Designing a minibinder against a Sphingomonadaceae integron protein

Target sequence: MLTACNPNVEQNSGSGTAPMDRGGGDSSNELVQPVVVGQFGPRFDACQATGVVRGVSGELPVRAAPFDQARQRDTLANGELVFVCNRSHDQSWLAIIYTGNGDISDACGVSVPVASRREYDGPCLSGWVSSAFIQLRAVR

Starting binder sequence: SPSEELLEEVFDEMLVEFMFNLQEFLDLMEEDPEELREKMREMIQNHLRRNPGVDPYELFRRVRDFLRDRYEDYAELVEEFLEVFQEVIQ

Folding the sequences together gives this model.
């Protein structure tokens, strides 16, 4: 193998270190747990709480799934507002919908009811954050 | 005022906790009503113990009015929660 870059292959034909046609360990390509909205039926807003980021000493990671090693997709700063739509069963993570501008917006489509429980597919950003850094407010 | 701010904060925390437990509460109402009452009591006691400066009767009234209005589709569960709440604060 002539290039340092060829750890490559089931059948290593040399040269290549371009991606090979076998995948080793790429099944996690993005272990993702989508944010689900509308769990409370059609009489409730799709997300029943909001929150403000508070107490983080730098930036708060927004992750693709509710665990520490999940892919980070974004960050939030203290003072940013989010919708809070669900909580992980261990209660350490909150599922959020947010604009990326620091404000919450009706344009996200989660401050009104949805017909049924569904994975969020609207125009706003989504992900999971540690519950330790969100001060919650009930939607009223 | 600081006491009104605390009351609103505790009110919000209790409502969010109720929301996150809603499905479990509904399941227990069908399966084990005494366990339901125990979990409701623990929730209410924990919020009040952590916040001794909150007027428990004012908190009760706000929770009652909100839950009866917003959770009318779950009226049986709401009334059980409010009954347990009254028992805790009496």
């Amino acid at each position: 193998m002539l290039t340092a870059c060829n750890p490559n292959v089931e059948q290593n034909s040399g040269s290549g270190t371009a991606p090979m046609d076998r995948g080793g360990g790429d099944s996690s390509n993005e272990l993702v747990q989508p944010v689900v909205v509308g769990q409370f039926g059609p009489r409730f807003d799709a997300c029943q709480a909001t929150g403000v980021v508070r107490g983080v000493s730098g930036e708060l990671p927004v992750r693709a799934a509710p665990f520490d090693q999940a892919r980070q997709r974004d960050t939030l700063a203290n003072g940013e507002l989010v919708f809070v739509c669900n909580r992980s069963h261990d209660q350490s993570w909150l599922a959020i919908i947010y604009t990326g501008n620091g404000d919450i917006s009706d344009a996200c489509g989660v401050s009104v009811p949805v017909a049924s429980r569904r994975e969020y597919d609207g125009p706003c950003l989504s992900g999971w954050v540690s519950s330790a850094f969100i001060q919650l407010r009930a939607v009223r | 005022s600081p006491s009104e701010e605390l009351l609103e904060e505790v009110f919000d925390e209790m409502l969010v906790e109720f929301m996150f437990n809603l499905q479990e509460f509904l399941d227990l109402m069908e399966e084990d009503p005494e366990e339901l009452r125990e979990k409701m009591r623990e929730m209410i006691q924990n919020h009040l113990r952590r916040n001794p400066g909150v007027d428990p009767y004012e908190l009760f009234r706000r929770v009652r009015d909100f839950l009866r209005d917003r959770y009318e589709d779950y009226a049986e569960l709401v009334e059980e929660f409010l009954e347990v709440f009254q028992e805790v604060i009496q």

The site on this integron protein combines strands and loops. Target residues Q135 to R140 offer nonpolar side chains, backbone for hydrogen bonding and the positive charges of R137 and R140. Another target strand carries R87, and a loop presents F40, R43 and F44. The 90-residue binder lays helix 1 across the site, while helix 3 and the following loop reach target V139, R140, R43 and F44.

All structures and binding changes here are computed, and none is confirmed by measurement. Each design mutates the best binder so far, called the parent, and is compared with it.

Problem. How would binding shift if the binder took on D12I and R70L?

Solution. It would likely weaken, so the parent stays. In helix 1, D12 forms salt bridges with target R137 and R140 and hydrogen bonds to the A138 backbone, whereas isoleucine offers only packing. In helix 3, L70 gives up backbone hydrogen bonds to target V139 and R140 and rests on F44. The lost polar contacts may be the cost, but neither mutation is tested alone.

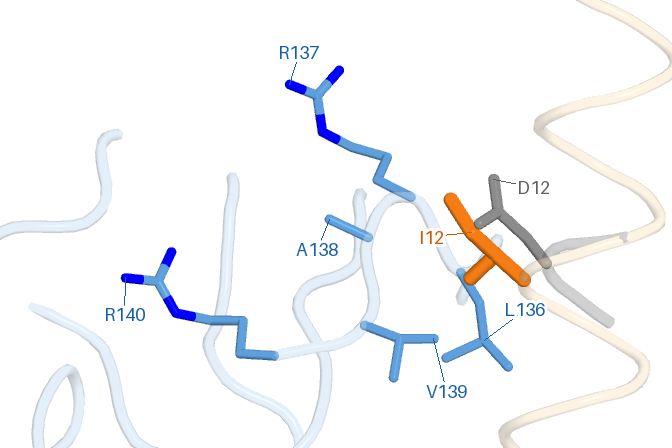
D12I beside target L136 to R140, with the old side chain in gray, the new one in orange and target residues in blue. The close-ups each come from a single predicted structure, whose polar contacts are dashed; a bond that most other predictions lack is treated as absent in the text.

Problem. What does E72D do to the modelled strength of the complex?

Solution. Nothing notable, and the parent is kept. Neither acid makes a lasting target contact from this loop position, so shortening the side chain while keeping its charge presumably matters little.

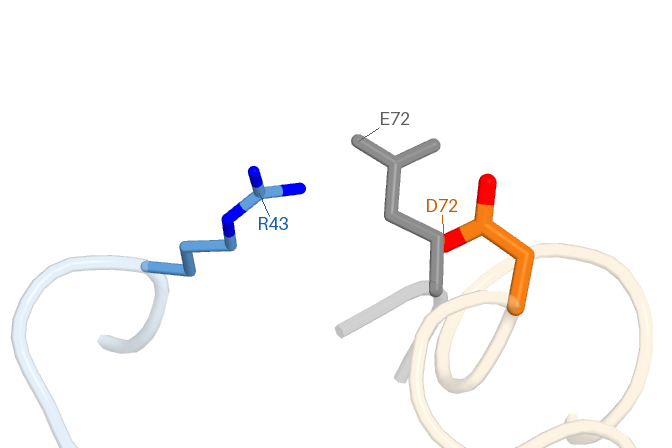
E72D, shown with target R43.

Problem. Summarise the binding consequence of F20E with Y71L.

Solution. Greatly reduced binding is predicted, and the pair is dropped. In the parent, helix 1 residue F20 lies against target N86, R87 and L94, and loop residue Y71 against target F44. The mutant cannot be placed reliably, so its contacts are unknown. Losing both aromatic rings, and putting a charge where one was packed, plausibly undermines the interface.

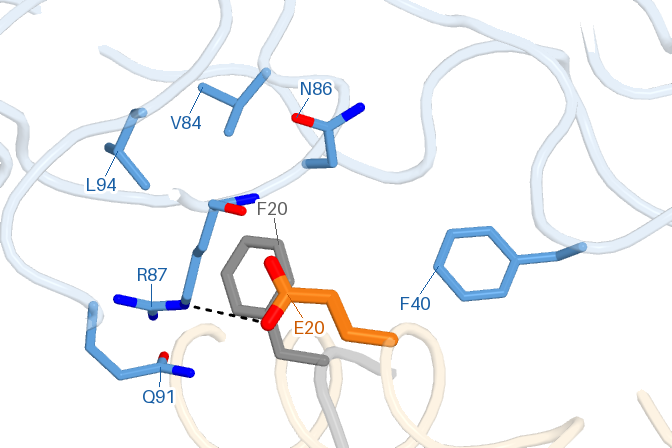
F20E among target F40, V84, N86, R87 and L94.

Problem. State whether F66Y with R70Y is favourable or unfavourable for binding.

Solution. Strongly favourable in the prediction, and this design becomes the parent. Both positions lie in helix 3. F66 rested on target R140, while Y66, with its added hydroxyl, hydrogen bonds to the V139 backbone and touches A138. Y70 exchanges arginine's backbone hydrogen bonds for contact with target F44. Removing a positive charge near target R140 may also help, though the credit belongs to the pair.

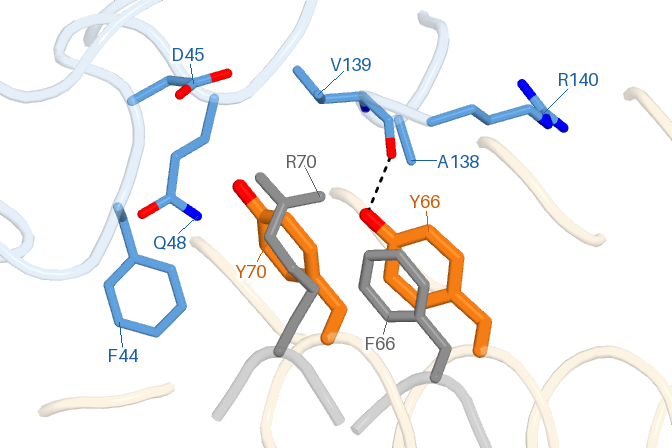
F66Y and R70Y near target F44, A138, V139 and R140.

Problem. How would binding shift with V16I?

Solution. It would probably weaken, so valine stays. V16, in helix 1, nestles against target A49, L136 and A138. Isoleucine keeps these and adds R137, but binder Y66 loses touch with target A138. The space may be too snug for an extra carbon.

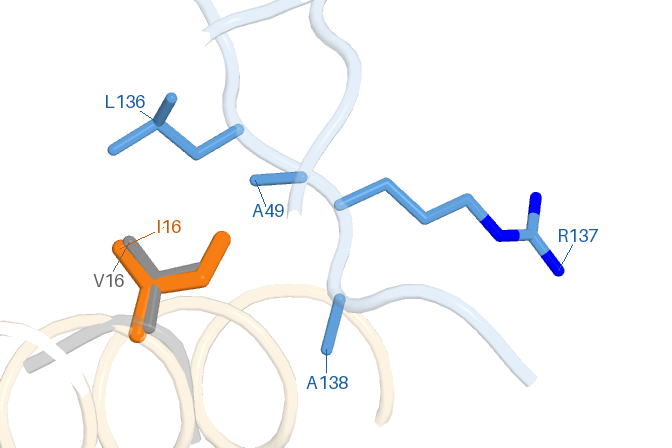
V16I against target A49, L136, R137 and A138.

Problem. What do M19V and L22M do to the strength of the complex?

Solution. They are predicted to weaken it and are not kept. In helix 1, V19 still meets target F40 and Q48, while M22 loses leucine's glancing contact with F44. Binder E17 also loses its salt bridge to target R87. The shorter valine may fill its space less well, but the two effects cannot be separated.

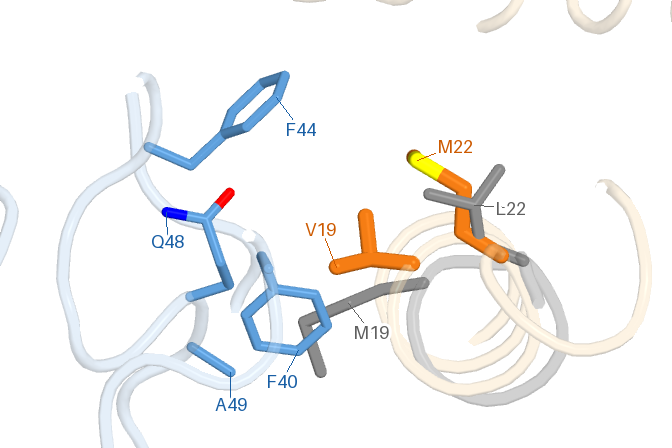
M19V and L22M near target F40, F44 and Q48.

Problem. Summarise the binding consequence of L15I with E17D.

Solution. Enhanced binding is predicted, making this the new parent. Both helix 1 positions keep their partners: I15 sits against target A138, and D17 forms a salt bridge with target R87. Binder Y66 loses its contact with target A138. These contacts do not explain the gain.

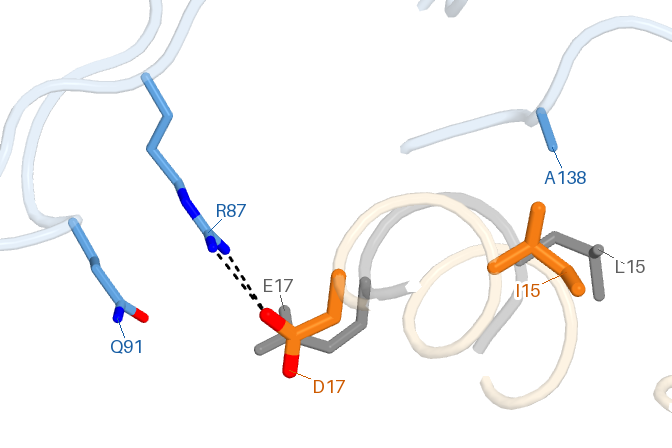
L15I and E17D with target R87, Q91 and A138.

Problem. Is D12L with Y70F favourable or unfavourable for binding?

Solution. Unfavourable, by the prediction, so the parent stands. L12 lies along target L136 to V139 but cannot make aspartate's hydrogen bond to A138 or salt bridge to R140. Binder Y70, which in this parent leans on target R140, becomes a phenylalanine that only grazes F44. As with D12I, nonpolar packing seems a poor substitute for aspartate's polar contacts.

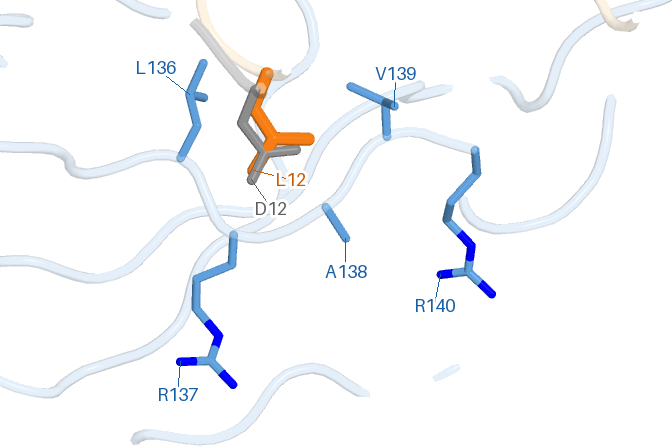
D12L beside target L136 to R140.

Problem. How would binding shift if the binder took on D12Q and V54I?

Solution. It would likely weaken, and neither is carried forward. Q12 keeps the hydrogen bond to target A138 but loses the salt bridge to R140, and binder Y66 loses its bond to target V139. Binder position 54, in a loop, has no stable target contact either way, which points to the lost charge as the likelier cause.

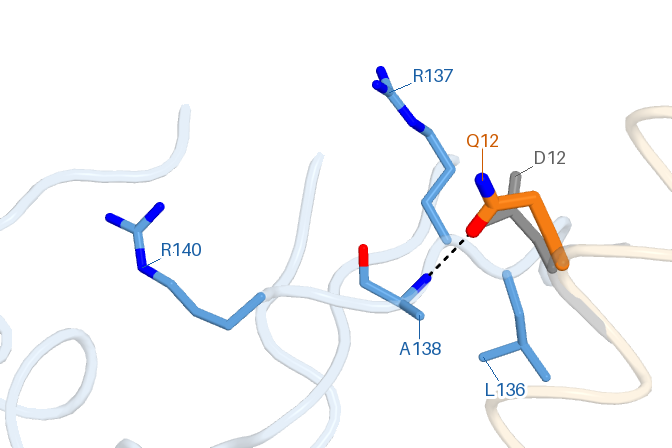
D12Q with target L136, R137, A138 and R140.

Problem. What do E9L and Y70F do to the computed strength of the complex?

Solution. Nothing notable, so the parent remains. In helix 1, L9 still touches target Q135 but gives up the hydrogen bond to it and the salt bridge to R54. F70 leans on target R140 as tyrosine did. Both the binder's E9 charge and its Y70 hydroxyl appear dispensable here.

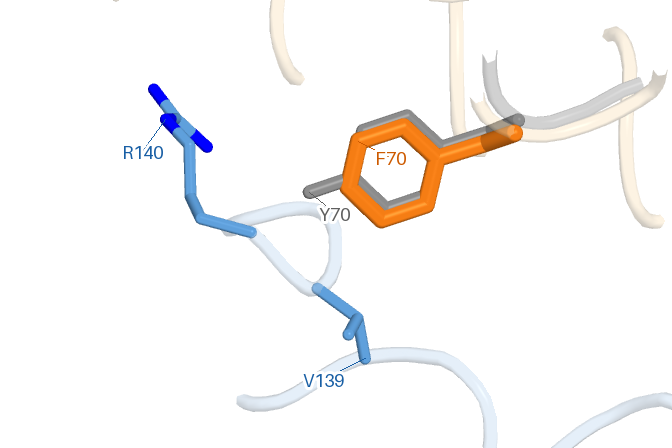
Y70F beside target V139 and R140.

Problem. Summarise the binding consequence of V16L with D17Q.

Solution. Sharply reduced binding is expected, and the pair is set aside. L16 adds target A49 and R137 to valine's contacts with L136 and A138, while Q17 replaces the salt bridge to target R87 with a hydrogen bond. Crowding, as suspected for V16I, and lost charge pairing could both contribute.

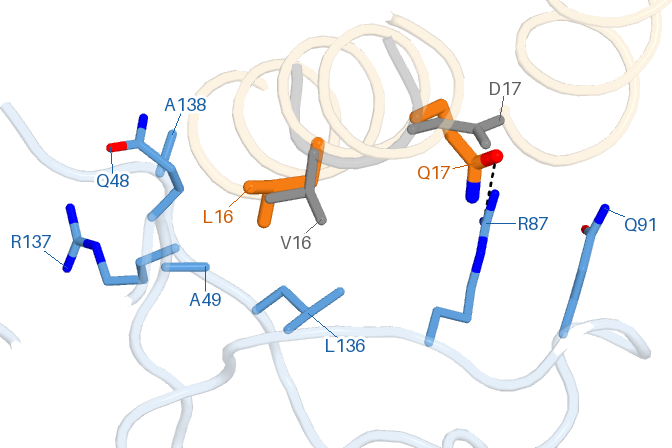
V16L and D17Q near target A49, R87, L136, R137 and A138.

Problem. State whether I15W is favourable or unfavourable for binding.

Solution. It is predicted to be very unfavourable, so isoleucine stays. Tryptophan still touches target A138, but contacts change far along the interface: binder E9 parts from target R54, and binder Y71 from target F44. Although others form, the bulky ring probably forces the binder to sit differently.

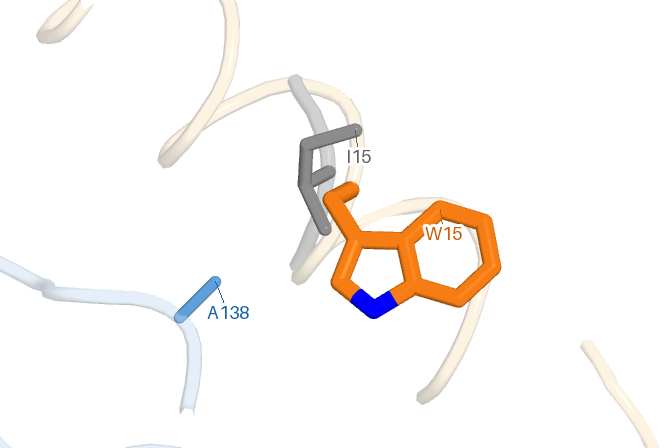
I15W next to target A138.

Problem. How would binding shift with M19Y?

Solution. It would probably strengthen, and this design becomes the parent. Tyrosine keeps methionine's contacts with target F40 and Q48 and also reaches F44. A fuller fit against this aromatic loop is a plausible reason, though that need not mean only a ring will serve.

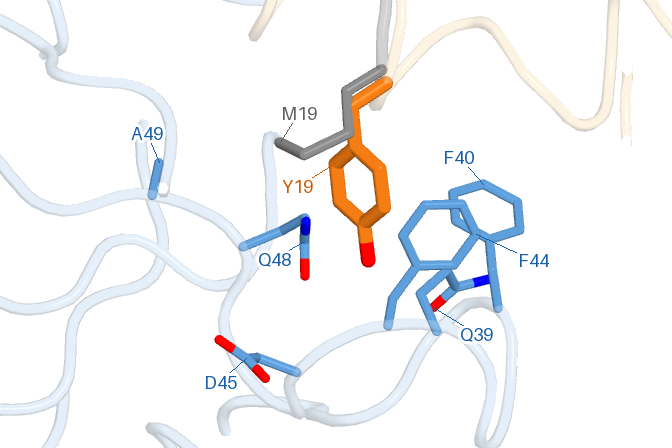
M19Y among target F40, F44 and Q48.

Problem. What do Y66R and Y74Q do to the strength of the complex?

Solution. They weaken it greatly in the model and are discarded. R66 keeps the hydrogen bond to target V139 but lies against R140, and binder D12 loses its bonds to target A138 and R140. In the binder's loop, Q74 loses tyrosine's contact with target F44. A positive charge beside target R140 may disrupt the D12 contacts, though the lost ring could matter too.

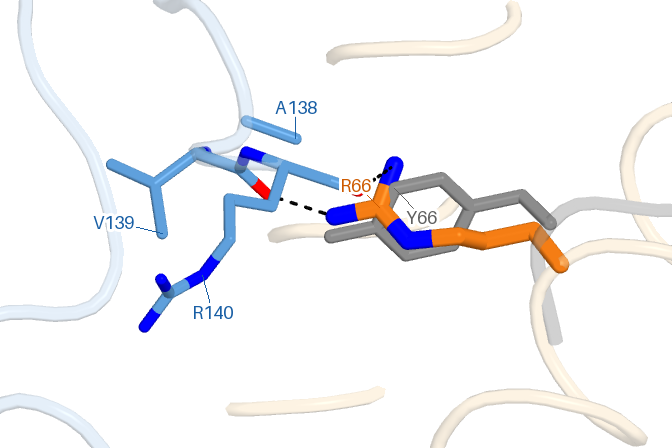
Y66R beside target A138, V139 and R140.

Problem. Summarise the binding consequence of F20W with Q23L.

Solution. Reduced binding is predicted, so the parent is unchanged. F20 covers target C85, N86 and R87, whereas tryptophan leaves C85 and spreads onto F40, V84, L94 and L136. Further along helix 1, L23 touches target F40 as glutamine did. The wider contact does not explain the decline, though the larger ring may fit less comfortably.

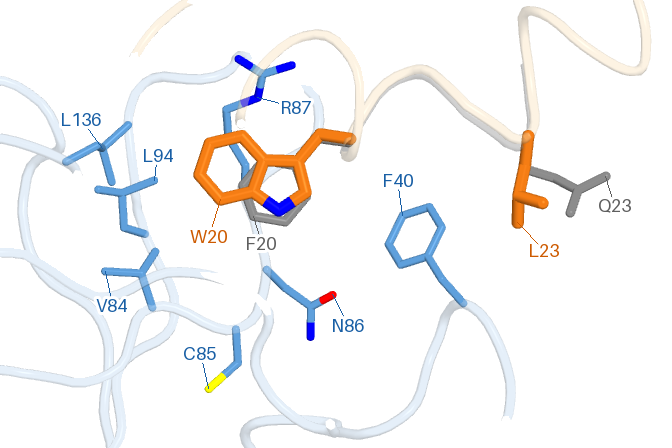
F20W and Q23L with target F40, V84 to R87, L94 and L136.

Problem. Is D73N favourable or unfavourable for binding?

Solution. Neither; it looks neutral in the prediction, and the parent is retained. This loop residue loses its salt bridge with target R43 but still rests against it. That charge pair apparently adds little, as is common for salt bridges open to water.

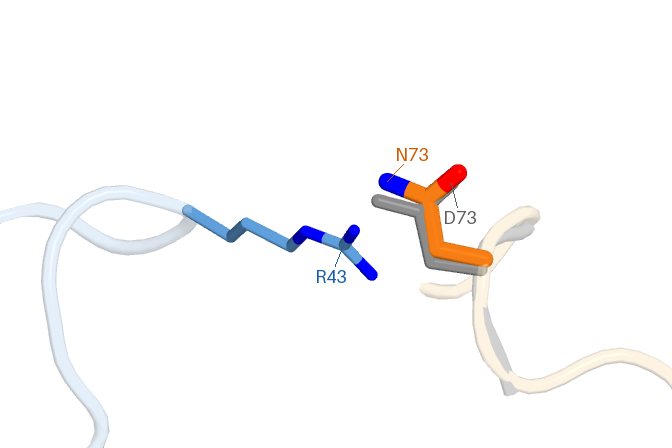
D73N beside target R43.

Problem. How would binding shift if the binder took on D12Q and L22F?

Solution. It would likely weaken a great deal, so both are left behind. Q12 again lacks the salt bridge to target R140. F22 touches target F40 as well as F44, while binder Y19 loses its contact with target F44. The new ring may compete with Y19, compounding the lost charge.

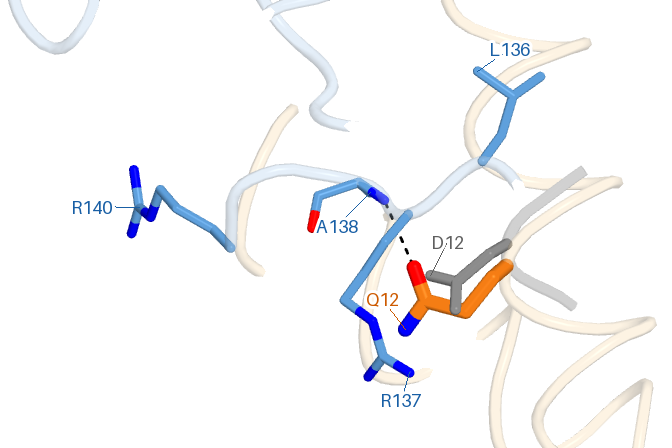
D12Q near target R137, A138 and R140.

Problem. What do E9D and Y19L do to the predicted strength of the complex?

Solution. Nothing notable, and the parent holds. L19 keeps target F40 and Q48 but no longer reaches F44. D9 keeps the salt bridge to target R54, and both it and binder D12 gain one with target R137. Gains may offset the loss, or leucine may simply fill the space adequately.

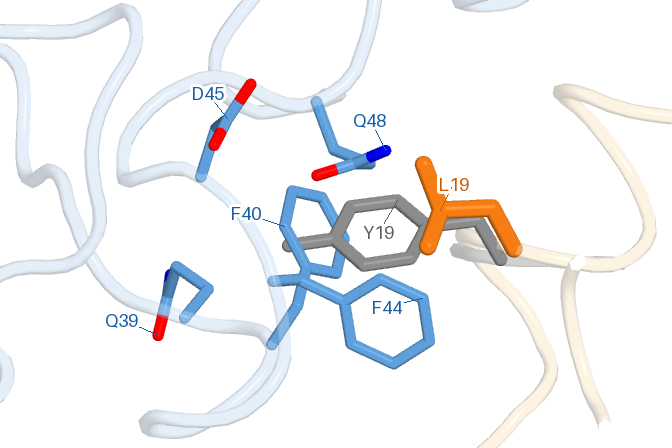
Y19L among target F40, F44 and Q48.

The best design overall carries L15I, E17D, M19Y, F66Y and R70Y. Its interface is modelled with confidence, and it is predicted to bind far better than the start.

Final sequence: SPSEELLEEVFDEMIVDFYFNLQEFLDLMEEDPEELREKMREMIQNHLRRNPGVDPYELFRRVRDYLRDYYEDYAELVEEFLEVFQEVIQ

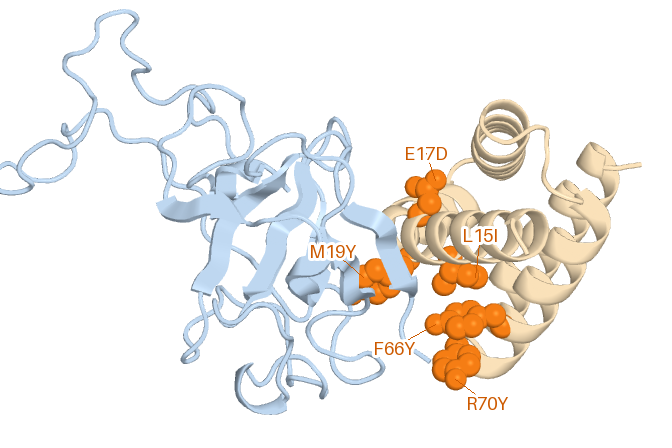
The whole final complex, with the target in pale blue, the binder in pale orange and side chains that differ from the start as orange spheres.

Against this target, the predictions favor an aspartate at binder position 12, bonded to the target's A138 backbone and R140. Every design replacing it fares worse, although each also carries another mutation. They favor compact nonpolar side chains at binder positions 15 and 16, with isoleucine and valine fitting near target A138, and an acid at binder position 17 facing target R87. Binder Y19 suits the target's F40 and F44, with leucine tolerated alongside E9D, and binder F20 suits the strand around target N86.

In helix 3, the predictions favor tyrosines at binder positions 66 and 70 beside target V139 and R140, though phenylalanine can serve at 70. Binder Y71 and Y74 are best left against target F44, while the charges at binder positions 9 and 73 look optional. The changes to avoid are extra bulk at binder positions 15 and 16 and, on the evidence of paired mutations, loss of the acids at 12 and 17, glutamate or tryptophan at 20, and a positive charge beside target R140.